The binder covers a largely helical surface of an SCD domain-containing protein from Sauria, where aromatic and aliphatic side chains lie among a few charged ones. It is an 83-residue minibinder, and every mutation below is made in it. All structures and binding effects come from computation, not measurement.

Target sequence: SHFSMNRNLWNDIIPEIRAICIEEMGNWMRIYPDTFLNDSYLKYLGWMLYDKHPEVRLKCLQALQGIYSQKEVVCKMDLFSSRFKGVLQTIHCKF

Starting design: MTEEERKEFQAAIDARQRFLDRNFPYLLRRASPAGRPRIIELVRQMREVLEEMKGAPSRREALALMQRYPKYLIELLMLSLSD

Modelled complex:
């Protein structure tokens, strides 16, 4: 058997788990930016921008939109914006 | 801790409890029997942190407890990234 089968005993809910986690992490970053809006947590949003499931990508974009709308903390996004510029520009064109 | 800070932490606790109550029963119904115990334990730990935050005597202690909550979310996320 494939190793990933054993680790994915709950596969039919895995994209939903990812979407839920990203939504909640984005909420913490927006509410408590001094503690959570940093690269240690932002990397997970960056990873999920490339997720194969559109539900996960949508939740990730929604979380980022909420963060970028807060002008007082947007400067904390400089490294993230630079690192993920290509995918963010592609996605933003669809707004 | 100021009254404003106490109200802000309590609002965050309440929102997180509603988030778990809304989402978690659905995940449990869809999870395989083998996956269900891990989800239950992680949510139990998240709920425990939220209960401890209700009793936190200071802003410093509340923030320290608050930082534990997203670690369980990260654990759930990491489990969901496996192939």

## Candidate 1: Q67F

The first mutation evaluated is Q67F, and the result is a looser predicted binder than the starting design. Gln67, in helix 3, lies against target Thr35 and Phe36. Phenylalanine is bulkier and nonpolar, but the mutant cannot be placed reliably, so the cause is unclear.

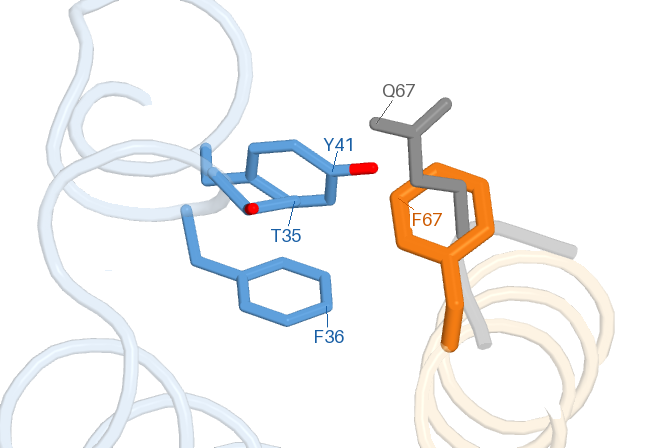
Q67F beside target Thr35, Phe36 and Tyr41, with the old side chain gray, the new one orange and target residues blue. In every panel, a dashed line is a polar contact in that particular model; only those that persist from model to model count as bonds in the text.

## Candidate 2: F9L and S82D

With F9L and S82D, the modelled interaction is undermined. Phe9 in helix 1 rests on target Tyr32, while binder loop residue Ser82 has no stable partner. No dependable pose emerges, and either the lost ring or the added charge could be responsible.

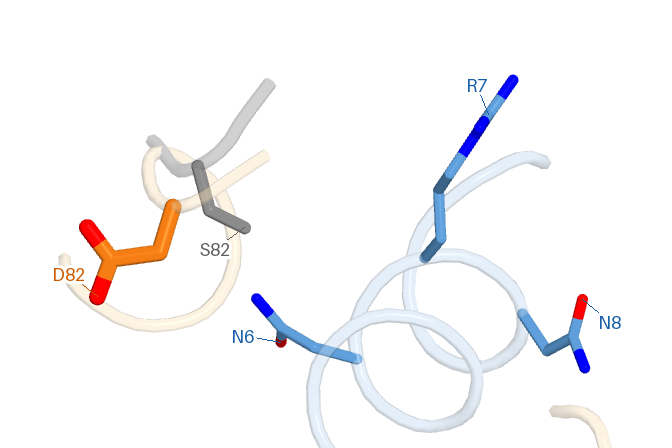
S82D with target Asn6, Arg7 and Asn8.

## Candidate 3: L27Y and L81N

Per the model, L27Y with L81N probably impairs recognition severely. The binder's loop residue Leu27 covers target Ile13, Ile17 and Ile20, and its helix 3 Leu81 meets target Arg18 and Met48. Larger or more polar replacements may spoil either patch, but the mutant's placement is uncertain.

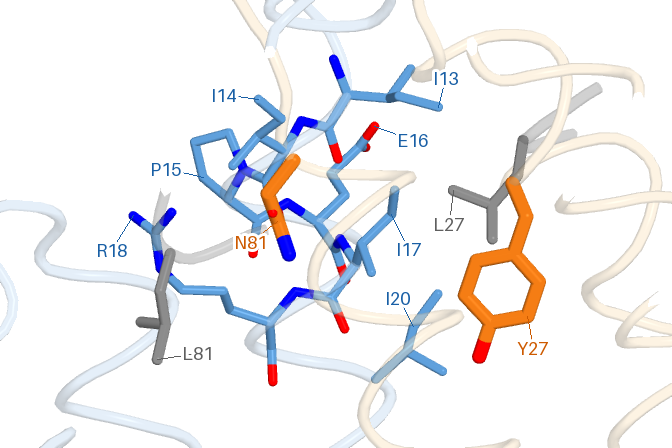
L27Y and L81N laid onto the earlier pose, with target Ile13, Ile17, Arg18 and Ile20.

## Candidate 4: L73Y

Here L73Y is under evaluation, and predicted binding is looser than for the best design so far. Leu73 in helix 3 nestles among target Cys21, Glu24 and Met25. Tyrosine may be too large for this space, though there is no trustworthy pose to confirm it.

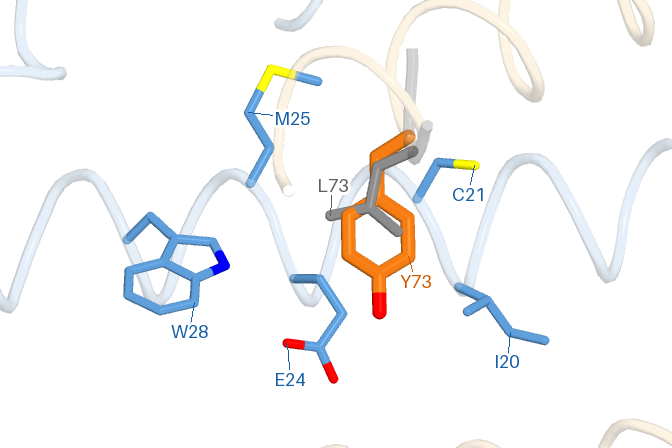
L73Y among target Cys21, Glu24, Met25 and Trp28.

## Candidate 5: Q67A

Q67A undermines the computed interaction and leaves the binding mode unresolved. Alanine probably cannot reach target Thr35 and Phe36 as glutamine does. Since phenylalanine also fares worse, glutamine's combination of length, flexibility and polarity may be what suits this spot.

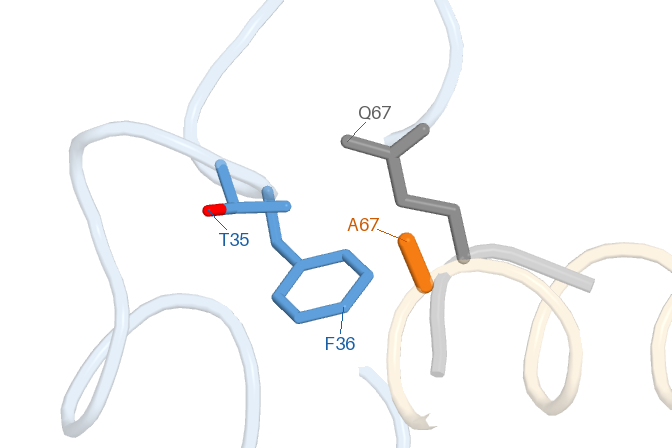
Q67A beside target Thr35 and Phe36.

## Candidate 6: S80A

According to the model, S80A probably leaves recognition intact. Like serine, alanine at this helix 3 position touches target Ile17 and Arg18 and makes a backbone hydrogen bond to the latter, so the hydroxyl seems dispensable. It also reaches target Ile14, while binder Arg30 loses its hydrogen bond to the target's Asp12 backbone. The mutation is not kept.

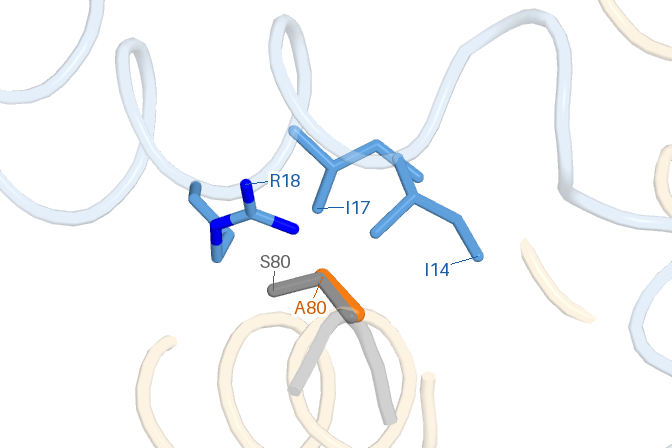
S80A with target Ile14, Ile17 and Arg18.

## Candidate 7: P70L

The mutation evaluated is P70L, giving a tighter predicted binder than the best design so far. Pro70 in helix 3 contacts target Phe36 and Tyr41; leucine keeps both and adds target Trp28. It plausibly fills this aromatic hollow better and steadies the helix by restoring a backbone NH. Some contacts lapse elsewhere, including binder Leu73 with target Met25. P70L is carried forward.

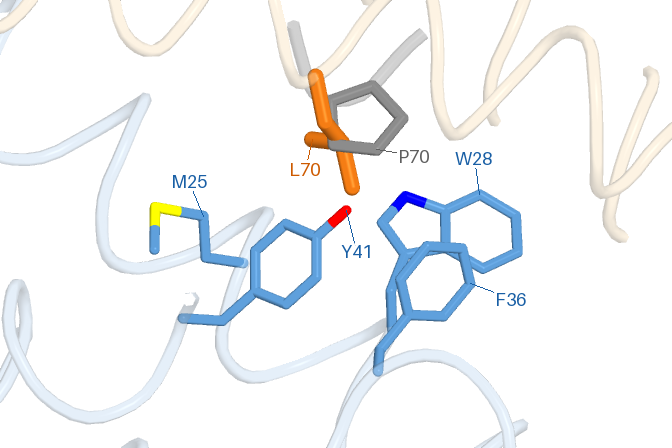
P70L among target Met25, Trp28, Phe36 and Tyr41.

## Candidate 8: L73A

Owing to L73A, the predicted interaction is greatly weakened. Binder Leu73 sits against target Cys21 and Glu24, whereas the alanine mutant finds no convincing pose. Taken with L73Y, this suggests a space that needs filling but has limited room.

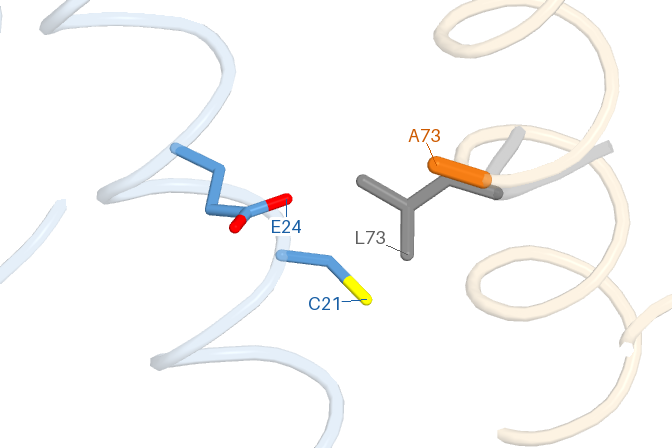
L73A beside target Cys21 and Glu24.

## Candidate 9: A31S

Per the model, A31S probably enhances recognition. Ala31, in a binder loop, only grazes target Trp10, and serine brushes both Trp10 and Ile13. Binder Leu73 regains target Met25, while binder Ala12 loses target Trp28. These small changes do not clearly explain the gain. A31S is kept.

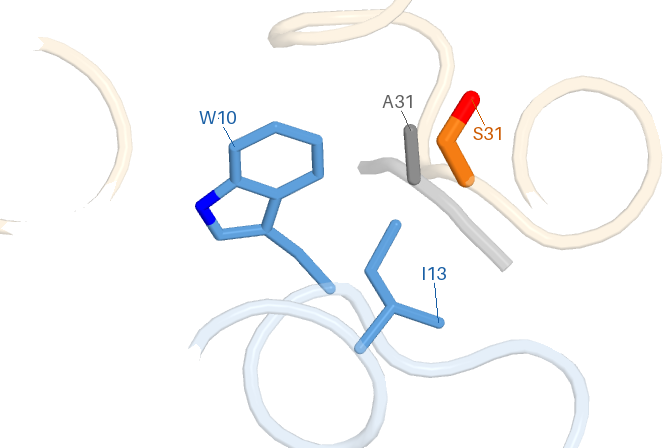
A31S near target Trp10 and Ile13, with the old binder laid onto the new pose.

## Candidate 10: F9M and N23Q

F9M and N23Q are evaluated together, and predicted binding is far looser than for the best design so far. Both helix 1 positions keep their target partners, Tyr32 for position 9 and Ile20 for position 23. The contacts do not account for the drop, and neither mutation can be singled out.

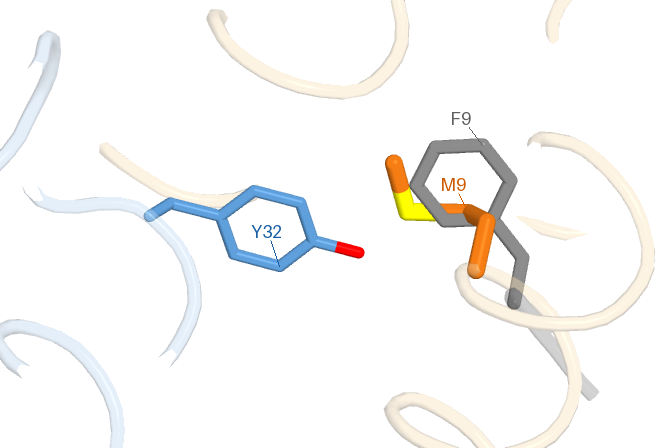
F9M beside target Tyr32.

## Candidate 11: R16V

With R16V, the modelled interaction is badly undermined. Arg16 in helix 1 forms a salt bridge with target Glu24 and leans on target Trp28. Valine touches target Ile20 and Glu24 but cannot pair with the charge. The binder shifts, and its Tyr69 loses a hydrogen bond to that same glutamate, suggesting that the salt bridge anchors the pose.

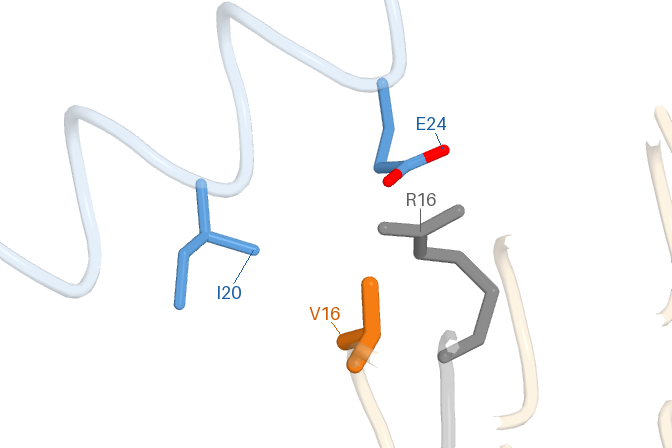
R16V with target Ile20 and Glu24, the old binder laid onto the new pose.

## Candidate 12: A12Y

The model indicates that A12Y probably enhances recognition greatly. Ala12 in helix 1 scarcely reaches target Tyr32. Tyrosine spreads over target Trp28, Ile31 and Tyr32 and hydrogen-bonds to target Asn27, while binder Met53 also gains contact with the tryptophan. A ring with a polar tip appears well matched to this polar-edged hydrophobic patch. A12Y is carried forward.

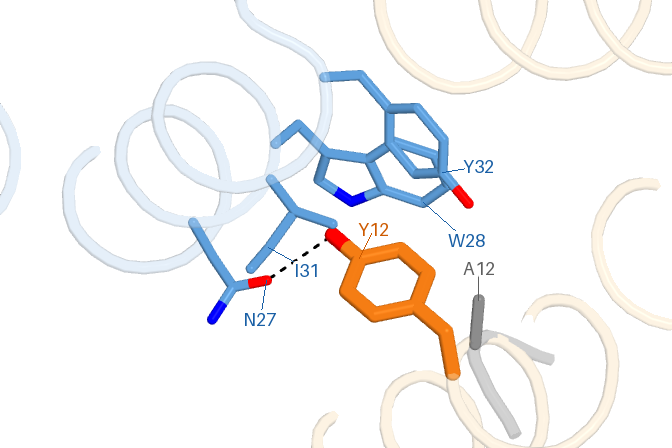
A12Y among target Asn27, Trp28, Ile31 and Tyr32.

## Candidate 13: S32P and L73V

The pair evaluated is S32P and L73V, and it yields a tighter predicted binder than the best design so far. Binder Val73 retains target Cys21 and Met25 but releases Glu24. In the binder's loop, Pro32 gives up serine's faint contact with target Trp10, yet Leu27 now meets that tryptophan, Ala34 makes a backbone hydrogen bond to it, and Pro33 reaches target Leu9. Proline may organize the loop, but the credit cannot be divided. Both mutations are kept.

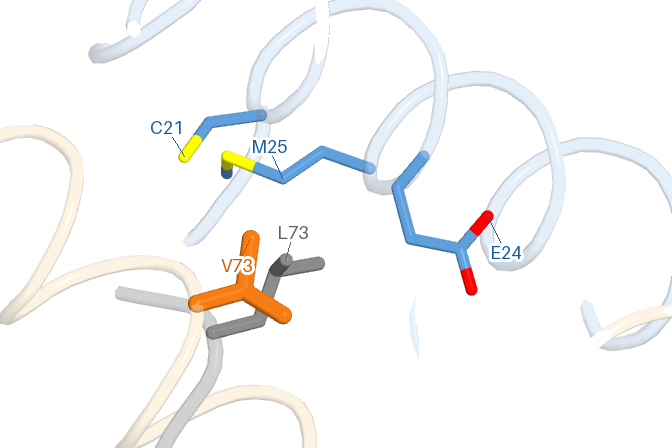
L73V beside target Cys21, Glu24 and Met25.

## Candidate 14: L77D

Because of L77D, the computed interaction is sharply weakened, and no reliable pose remains. Leu77 in helix 3 is surrounded by target Arg18, Cys21, Ile22, Tyr44 and Met48. Burying a carboxylate in this mostly nonpolar pocket probably costs more than the nearby arginine can repay.

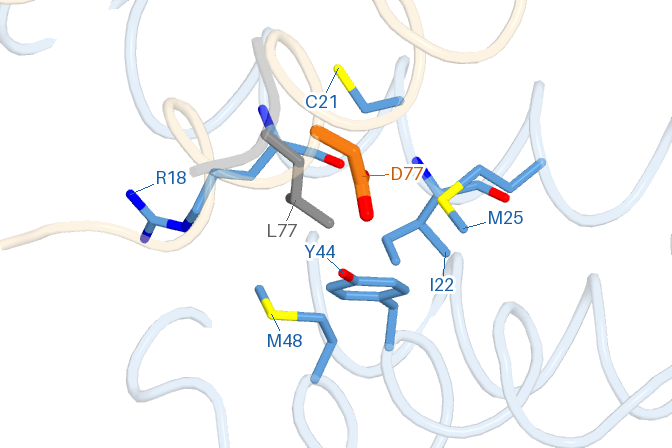
L77D laid onto the earlier pose, among target Arg18, Cys21, Ile22, Tyr44 and Met48.

## Candidate 15: Y12F

Per the model, Y12F probably impairs recognition. Phenylalanine still covers target Trp28, Ile31 and Tyr32 but lacks the hydrogen bond to target Asn27, implying that the hydroxyl contributes. The binder's loop also loses contacts with target Leu9 and Trp10, which may add to the decline.

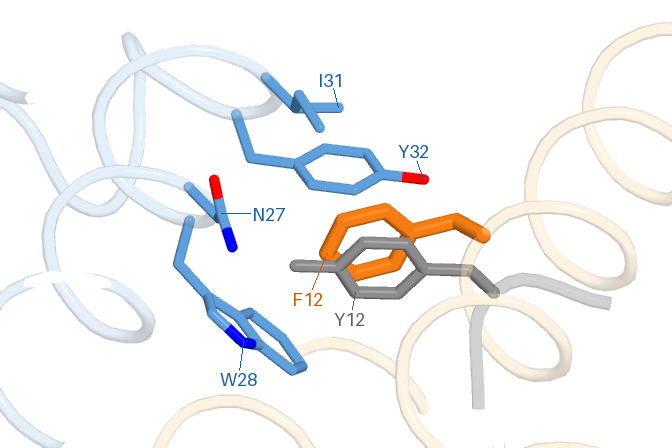
Y12F with target Asn27, Trp28, Ile31 and Tyr32.

## Candidate 16: G35Y

When G35Y is evaluated, predicted binding is far looser than for the best design so far. Gly35, in a binder loop, just skims target Trp10. Tyrosine contacts it more fully, but binder Leu27 lets go of it and binder Tyr12 loses its hydrogen bond to target Asn27. The loop may depend on glycine's small size or backbone freedom.

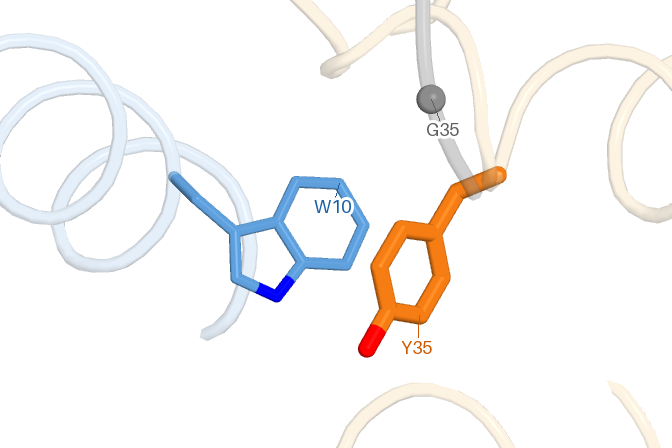
G35Y beside target Trp10.

## The best design and what the target favors

Candidate 13 is the best overall. It carries A12Y, A31S, S32P, P70L and L73V, and is predicted to bind far better than the starting design, with a confidently modelled interface.

Final design: MTEEERKEFQAYIDARQRFLDRNFPYLLRRSPPAGRPRIIELVRQMREVLEEMKGAPSRREALALMQRYLKYVIELLMLSLSD

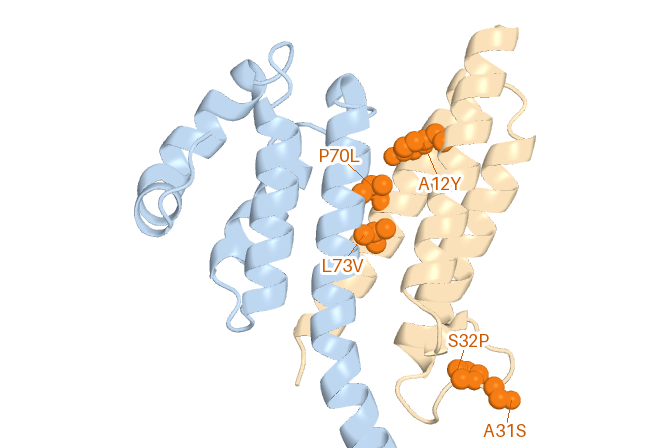
The final complex, with the target pale blue, the binder pale orange and side chains that differ from the start as orange spheres.

The predictions favor an aliphatic face on binder helix 3: leucine at 70 against target Trp28, Phe36 and Tyr41, a medium-sized side chain such as valine or leucine at 73 over target Cys21 and Met25, and leucine at 77 beside target Tyr44 and Met48. Glutamine is preferred at 67, while 80 accepts serine or alanine.

On helix 1, they favor tyrosine at 12, combining ring contacts with a hydrogen bond to target Asn27, and arginine at 16 to pair with target Glu24. Near target Trp10, the best binder loop has Ser31, Pro32 and Gly35.

They argue against aspartate at 77, alanine or tyrosine at 73, a bulky ring at 35, and removing the charge at 16 or the hydroxyl at 12. Binder Phe9, Asn23, Leu27, Leu81 and Ser82 change only in unfavorable pairs, so keeping them is prudent, although their individual roles remain unresolved.